# Substitutions in a nanobody against an Omp19 domain protein

The surface this nanobody covered was mostly loops, with a few strand residues among them. It combined a largely hydrophobic patch with small polar residues and arginines. The target was an alkaline proteinase inhibitor/outer membrane lipoprotein Omp19 domain-containing protein from Alphaproteobacteria.

Target sequence: MPVAEQEEFVMPSGNIGCIFTPAGGTATYQPEDGGPELSCDIIAPRYVRATLGRSGVAMINREVRDPSCCSAAPVLEYGATWSGGPFSCISERTGLSCRRDDGHAFVLSRGRISAD

Starting nanobody: QVQLQESGGGLVQAGGSLRLSCAASGSDSDLISGGWYRQAPGKQRELVAHSGPFGGTDYADSVKGRFTISRDNAKNTVYLQMNSLKPEDTAVYYCNAKLVDRDDESYDYWGQGTQVTVSS

Backbone model:
């Protein structure tokens, strides 16, 4: 059986990048809640990380200390969608919107950062 | 409109140091990555150092251990600290930067170049 691995992608500008970790984590990373986890970083205007975990609301971290994401990740072109585990994202010129199948979501864009 | 302003070049003796700066100015844009390239007479432009959007850095083999790239995104500025300079480092150094403008749109911008001359 294939070993579970993270998936990464970036927005076309390179300003936003995401890492998906499957349930149970990987050999090198174990989410605190056991996963699955979708974590996305936006660089500008300020570095911010939004995370959807196994359950509950999306979390916003504005004090990321170890920015590490996505150096060779494929581009999620505008208008395209990505799906992994219970999560899905849509890439648009206005930014990135991601949600878990229970409805909790976050938006990352240069002008707007929200989570619920 | 974004413009890149390079500074810090000049003439220096071998073994010396210079610090190049590249400041982006103009419209409501934010720096997300940047780098330095150089071109000596009769040679192709080559990457010297690049600071990627999520913190990774990449250096040409010929400068590893001597040059350090850094960014201050709050100031829209890319820096190149050049130590232990050698005559073969003589070139015009060009700043390249990617800035995000409005929503998620970004463009690469180039500076005009600044001359670095290392005398033996």
């Amino acid at each position: 059986m294939p070993v579970a691995e993270q998936e990464e992608f970036v927005m076309p500008s390179g300003n936003i990048g995401c890492i998906f970790t499957p349930a149970g984590g990987t050999a090198t990373y174990q989410p605190e809640d056991g996963g699955p986890e979708l974590s996305c970083d936006i660089i500008a205007p300020r570095y911010v990380r939004a995370t959807l975990g196994r359950s509950g609301v999306a979390m916003i971290n504005r004090e990321v200390r170890d920015p590490s994401c996505c150096s060779a990740a494929p581009v999620l072109e505008y208008g395209a969608t990505w799906s992994g585990g219970p999560f899905s994202c849509i890439s648009e010129r206005t930014g990135l919107s991601c949600r878990r199948d229970d409805g909790h979501a976050f938006v990352l864009s240069r002008g707007r950062i929200s989570a619920d | 409109q974004v413009q890149l302003q390079e500074s810090g070049g000049g003439l220096v003796q071998a073994g010396g140091s210079l610090r190049l700066s590249c400041a982006a100015s103009g419209s409501d844009s934010d720096l997300i990555s940047g780098g330095w390239y150089r071109q000596a007479p009769g040679k192709q432009r080559e990457l010297v150092a690049h600071s990627g959007p999520f913190g990774g850095t990449d250096y040409a083999d010929s400068v590893k251990g001597r040059f350090t790239i850094s960014r201050d995104n709050a100031k829209n500025t890319v820096y190149l600290q050049m130590n232990s300079l050698k005559p073969e480092d003589t070139a015009v150094y060009y700043c390249n930067a990617k800035l995000v403008d409005r929503d998620d749109e970004s463009y690469d911008y180039w500076g005009q170049g600044t001359q670095v001359t290392v005398s033996s």

All structures and binding changes here were predicted by computer, with nothing measured at the bench. Numbering runs sequentially along each chain, without an antibody scheme.

All three binding loops, or CDRs, met the target. CDR1 lay against target N15, I43 to P45 and R110, CDR2 covered the patch around target I43 and Y47, and CDR3 reached target S13, Y78, R93 and R110.

## Candidate 1: R102F

Binder R102, in CDR3, only grazed target R110. When introduced into the starting design, R102F had little effect on predicted binding and was not kept. The phenylalanine made equally marginal contact, so its ring probably found nothing to pack against.

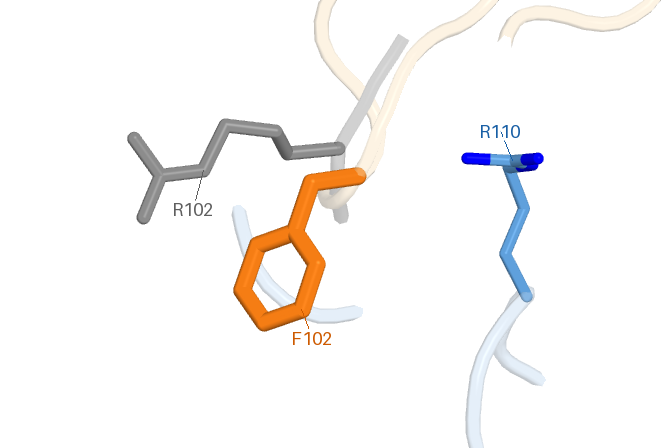
R102F beside target R110, with the old side chain gray, the new one orange and the target blue. Here and below, any dashes link polar atoms that lie close in one sampled model; some don't hold up in repeat predictions, and the text doesn't count them.

## Candidate 2: R102P

Proline replaced the same arginine at the edge of target R110. The predicted binding call for R102P was a gain, and this candidate became the running best. Proline also just grazed R110, but the backbone of binder D103 gained a hydrogen bond to target R93. Because proline restricts backbone rotation, it may have steadied CDR3 in a useful shape.

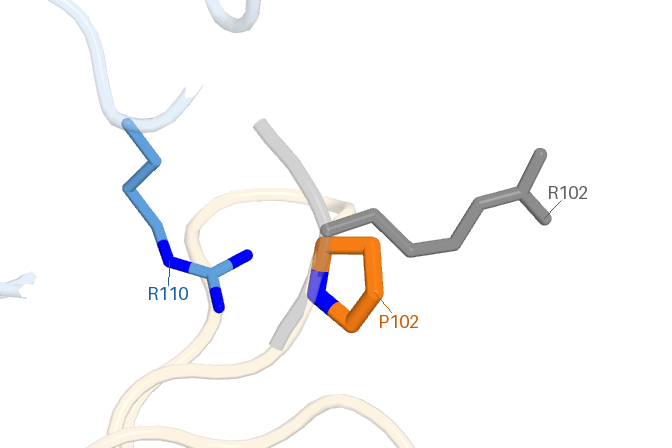
R102P beside target R110.

## Candidate 3: F54V

Binder F54, in CDR2, packed against target I16, G17, D41, I43, Y47, C69 and C70. With F54V, the binder was predicted to bind far less readily, so phenylalanine stayed. No reliable bound arrangement emerged. Valine is hydrophobic too, but was probably too short to cover this broad patch.

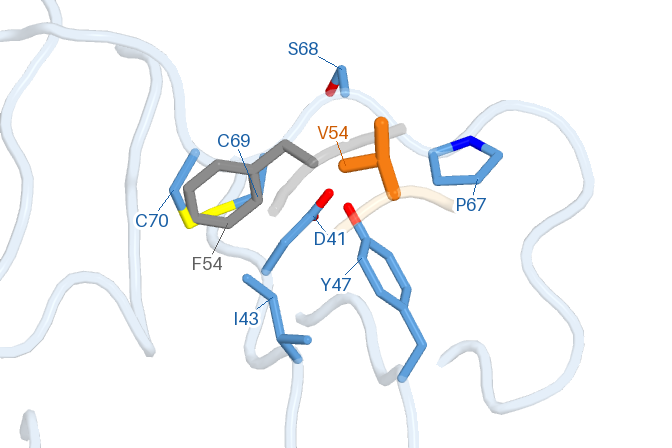
F54V with target D41, I43, Y47 and P67 to C70.

## Candidate 4: I32L

Binder I32, in CDR1, rested on target N15 and I43. Introducing I32L left predicted binding about the same, and the running best stood. Leucine kept those contacts, suggesting that a similarly sized hydrophobic group could serve. Elsewhere, binder F54 gained a hydrogen bond between its backbone and that of target S68, while binder D104 lost its packing against target Y78.

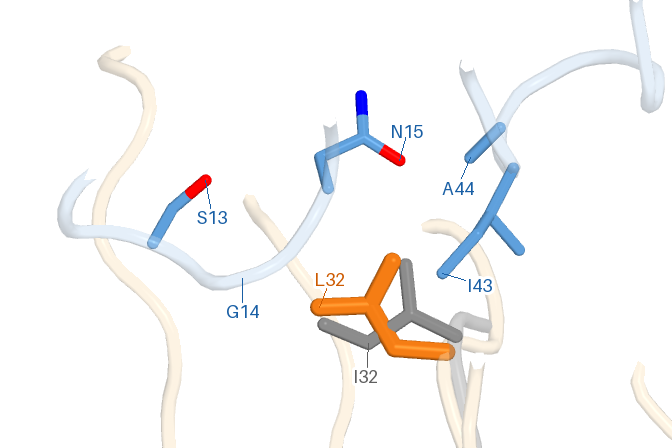
I32L with target S13 to N15, I43 and A44.

## Candidate 5: D30R

Binder D30, in CDR1, lay against target A44 and P45 and formed a salt bridge with target R110. The computed call for D30R was a large loss, and it was discarded. The binder could not be placed with confidence. Reversing the charge likely turned attraction to R110 into repulsion.

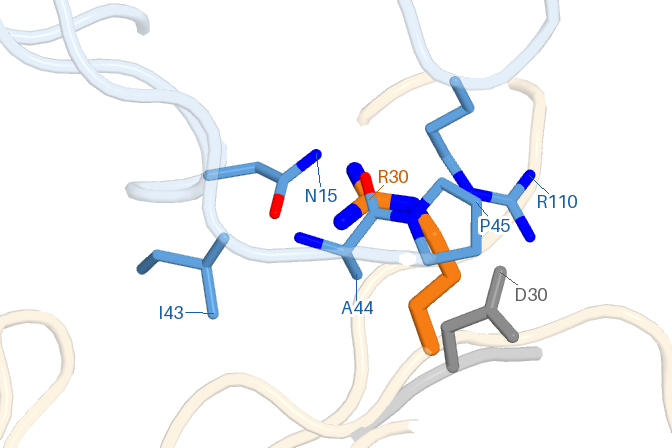
D30R laid onto the earlier design's pose, with target A44, P45 and R110.

## Candidate 6: Y107R

Binder Y107, in CDR3, had no consistent target contact. Carrying Y107R, the binder was expected to bind much as before, and tyrosine was retained. Arginine found no steady partner either, which probably explained the tolerance, although the backbone hydrogen bond between binder F54 and target S68 appeared here too.

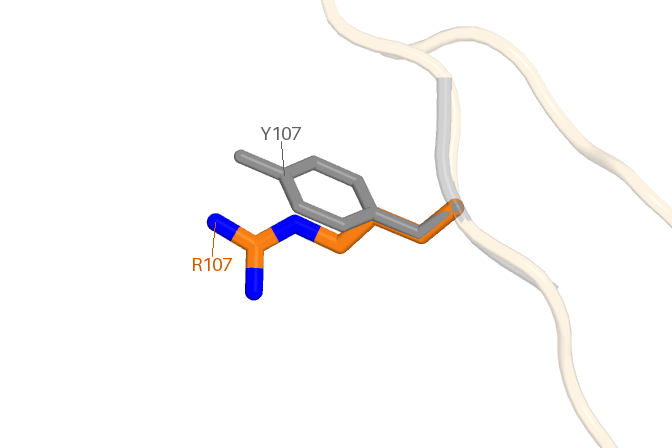
Y107R, with no target residue close enough to draw.

## Candidate 7: S106Q

Binder S106, in CDR3, sat against target S13 and hydrogen-bonded to its backbone. When introduced, S106Q greatly impaired predicted binding and was dropped. The modelled complex became uncertain. Glutamine can also donate hydrogen bonds, but its longer reach may not have suited such a close approach.

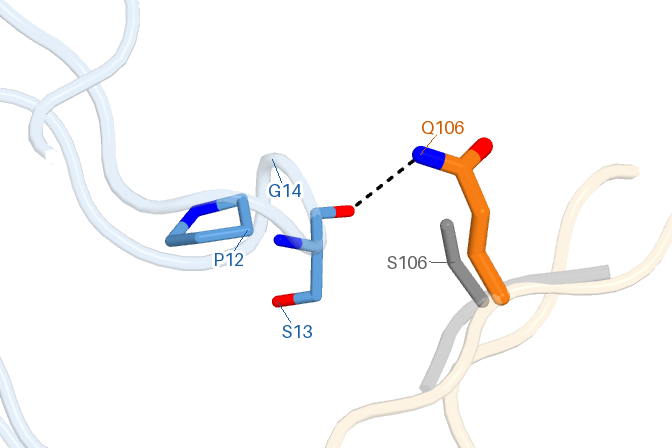
S106Q with target P12, S13 and G14.

## Candidate 8: I32Q

Glutamine replaced binder I32, the CDR1 residue lying on target N15 and I43. The predicted call for I32Q was a large loss, so isoleucine remained. There was no dependable pose to inspect. Since leucine had been tolerated, the likely problem was burying a polar amide against target I43.

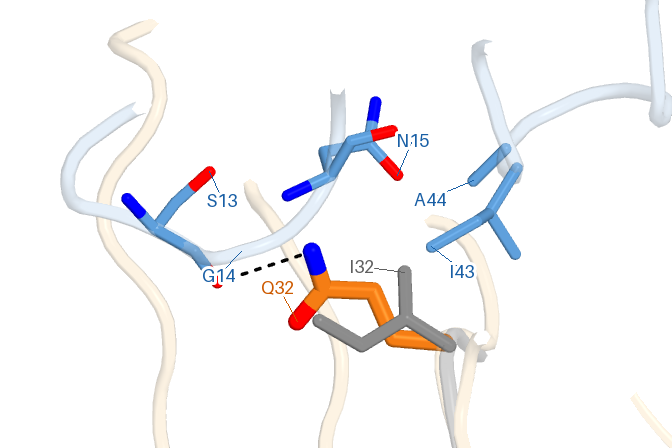
I32Q with target S13 to N15, I43 and A44.

## Candidate 9: D104T

Binder D104, in CDR3, hydrogen-bonded to target S13 and Y78, and also held Y78 through packing and a backbone hydrogen bond. With D104T, the binder was predicted to bind much less readily, and the substitution was rejected. Its placement was unresolved. Threonine's neutral hydroxyl probably could not replace a carboxylate accepting bonds from the target's hydroxyl groups.

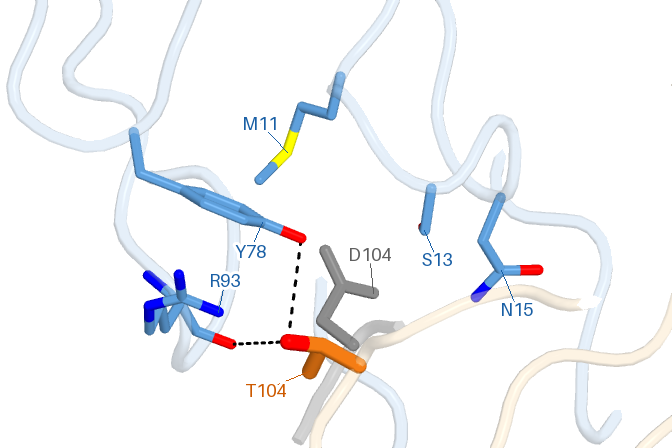
D104T with target M11, S13, N15, Y78 and R93.

## Candidate 10: V100T

Binder V100, in CDR3, leaned against target R110. Introducing V100T sharply weakened predicted binding, so valine stayed. No trustworthy complex resulted. Threonine has nearly valine's shape, which pointed to polarity as the cause: arginine's hydrocarbon stem can favor a nonpolar neighbor despite its charged tip.

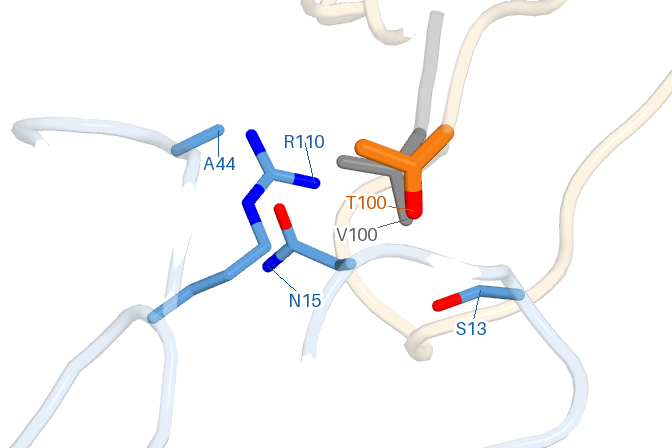
V100T with target S13, N15, A44 and R110.

## Candidate 11: V100N

Asparagine next replaced the valine against target R110. The computed call for V100N was a large loss, leaving the running best unchanged. The binder again had no convincing placement, consistent with a need for nonpolar packing here.

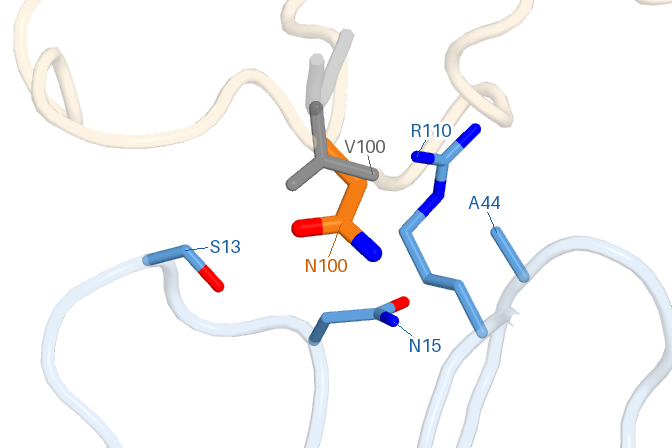
V100N laid onto the earlier design's pose, with target S13, N15, A44 and R110.

## Candidate 12: S106K

Lysine replaced binder S106, whose hydroxyl bonded to the backbone of target S13. With S106K, the binder was expected to bind less readily, and serine was kept. Lysine only brushed S13, without the hydrogen bond. The loss was milder than with glutamine, but both suggested that long side chains fitted poorly.

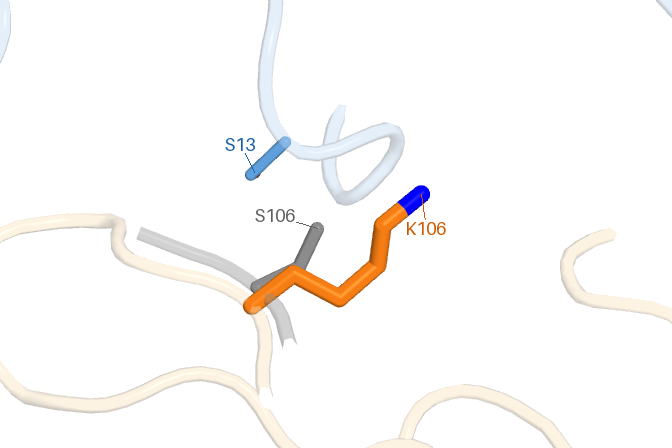
S106K beside target S13.

## Candidate 13: P53G

Binder P53, next to F54 in CDR2, lightly touched target G14, I43 and Y47. When introduced, P53G improved predicted binding and joined R102P in the running best. Glycine only skimmed I43 and Y47, so the contacts did not explain the gain. Less bulk or a freer backbone may have helped binder F54 settle.

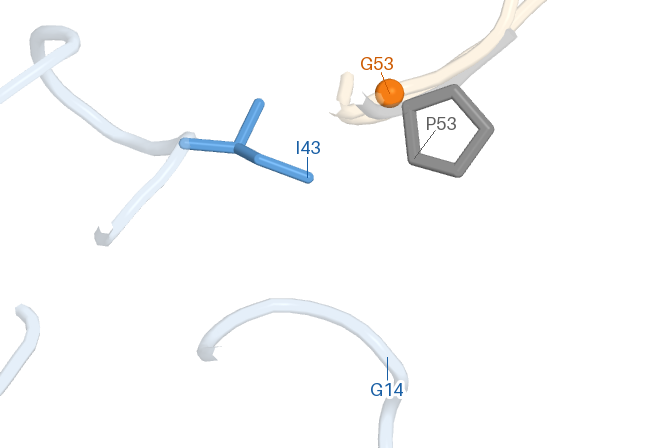
P53G with target G14 and I43.

## Candidate 14: D104T

D104T was tried again, now alongside G53, with binder D104 still bonded to target S13 and Y78 beforehand. The predicted call was a large loss, and aspartate stayed. Threonine merely grazed target R93.

Binder D28 gained a salt bridge to target R110, and binder I32 and F54 gained packing on target G14 and V10, respectively. However, binder D30 and I32 lost packing on target P45 and I43, and binder D101 lost its backbone bond to target R110. Removing the aspartate's bonds apparently shifted the whole interface.

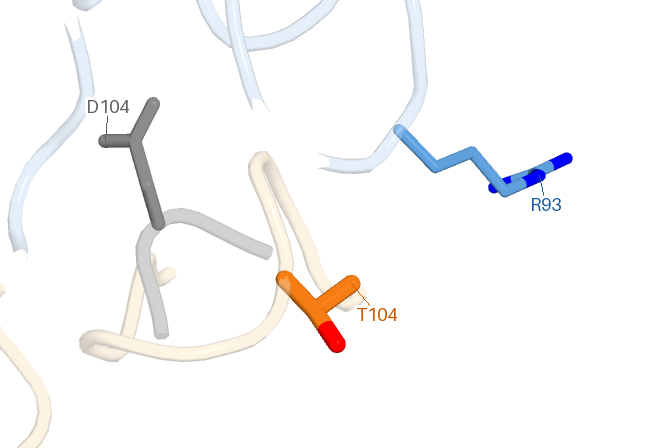
D104T beside target R93, with the old binder laid onto the new pose.

## Candidate 15: K98E

Binder K98, in CDR3, made only glancing contact with target S13. Carrying K98E, the binder was predicted to bind far less readily, so lysine remained. Glutamate touched S13 just as lightly, leaving the loss unexplained by contacts. Another negative charge may have disturbed the already acidic loop.

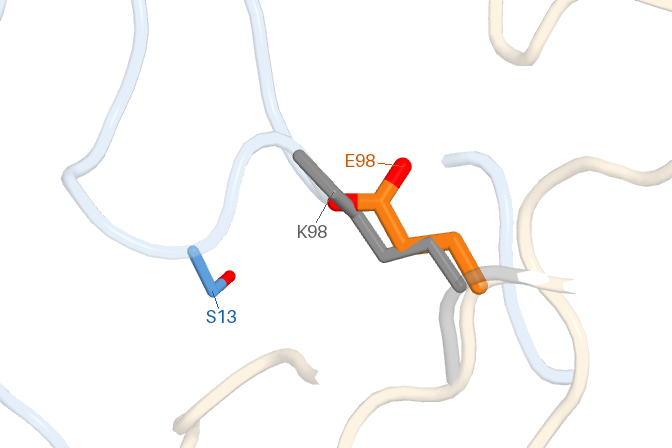
K98E beside target S13.

## Candidate 16: G53F

Binder G53, in CDR2, skimmed target I43 and Y47. Introducing G53F severely impaired predicted binding, and it was set aside. No reliable pose was found. A bulky ring probably crowded binder F54 or removed backbone freedom that glycine had supplied.

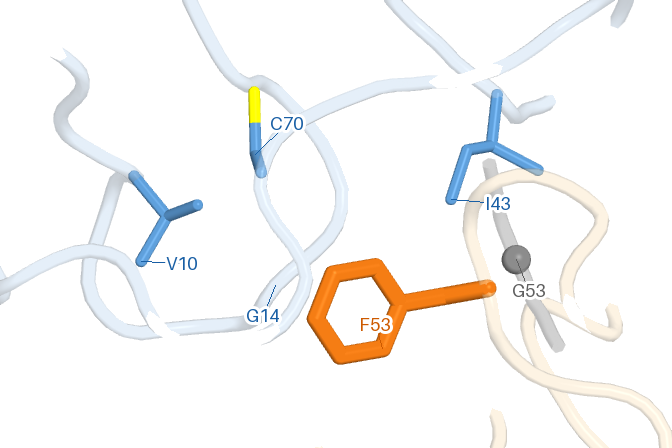
G53F with target V10, G14, I43 and C70.

## Candidate 17: D104Y

Tyrosine replaced binder D104, the hydrogen-bonding partner of target S13 and Y78. The computed call for D104Y was a large loss, and the running best held. Tyrosine only brushed target R93.

Binder I32 gained packing on target G14, as did binder F54 on target V10 and N15. Binder D30 left target P45, and the backbones of binder D101 and D103 lost their bonds to target R110 and R93. Like threonine, tyrosine seemed unable to stand in for a compact carboxylate.

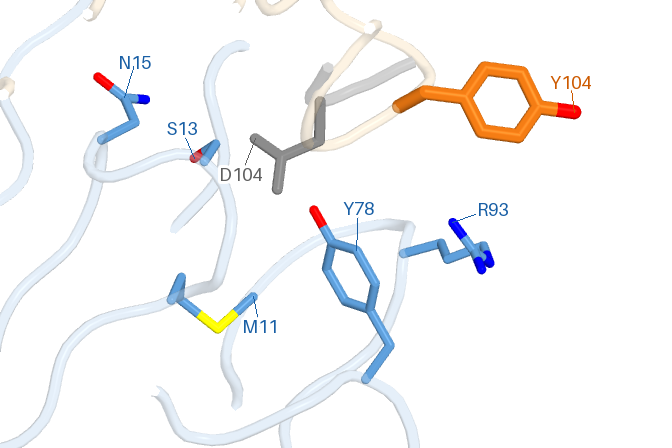
D104Y with target M11, S13, N15, Y78 and R93.

## Candidate 18: G53D

Aspartate replaced binder G53 at the fringe of target I43 and Y47. With G53D, the binder was expected to bind much less readily, so glycine stayed. The complex was too uncertain to interpret. As with phenylalanine, a side chain may have cost space or flexibility, here also bringing charge to a hydrophobic patch.

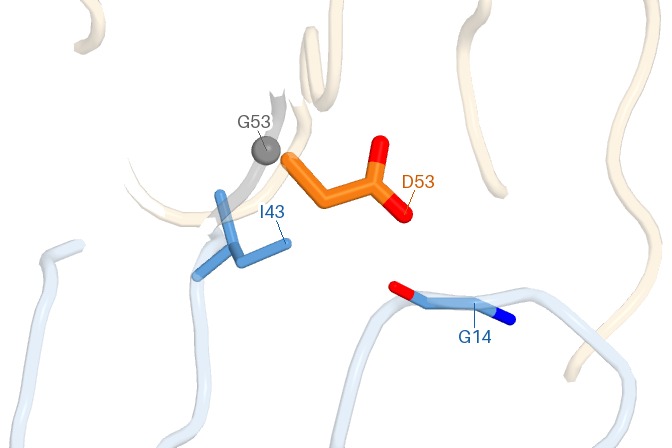
G53D laid onto the earlier design's pose, with target G14 and I43.

## The final design

The overall best was candidate 13, carrying R102P and P53G. Its predicted binding was far better than the starting design's, with moderate confidence in the modelled interface.

Final sequence: QVQLQESGGGLVQAGGSLRLSCAASGSDSDLISGGWYRQAPGKQRELVAHSGGFGGTDYADSVKGRFTISRDNAKNTVYLQMNSLKPEDTAVYYCNAKLVDPDDESYDYWGQGTQVTVSS

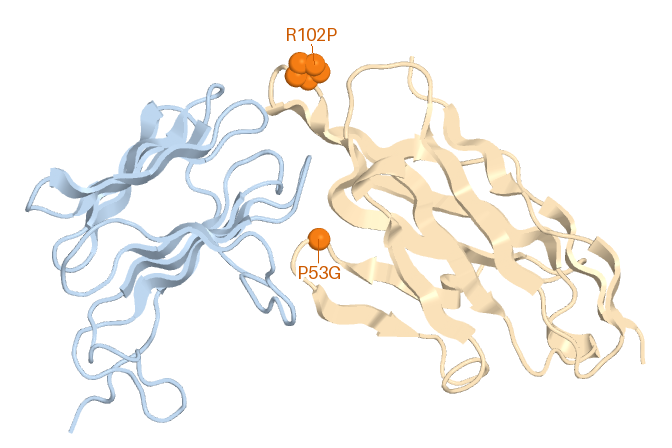
The final complex, with the target pale blue, the binder pale orange and the R102P and P53G substitutions as orange spheres.

## What this target wants from a binder

The predictions favored a large aromatic residue at binder position 54, covering the patch around target I43 and Y47. They also favored nonpolar packing from isoleucine or leucine at binder position 32 and valine at 100.

The preferred polar contacts paired binder D30 with target R110, binder D104 with target S13 and Y78, and the small binder S106 with the backbone of target S13. Binder E105 kept a salt bridge to target R93, although no substitution tested it. Both gains came at positions that scarcely touched the target, glycine at 53 and proline at 102, plausibly through loop shape.

In the binder, the predictions argued against shrinking F54, making positions 32 or 100 polar, reversing the charge at 30 or 98, lengthening S106, replacing D104, or adding bulk at 53.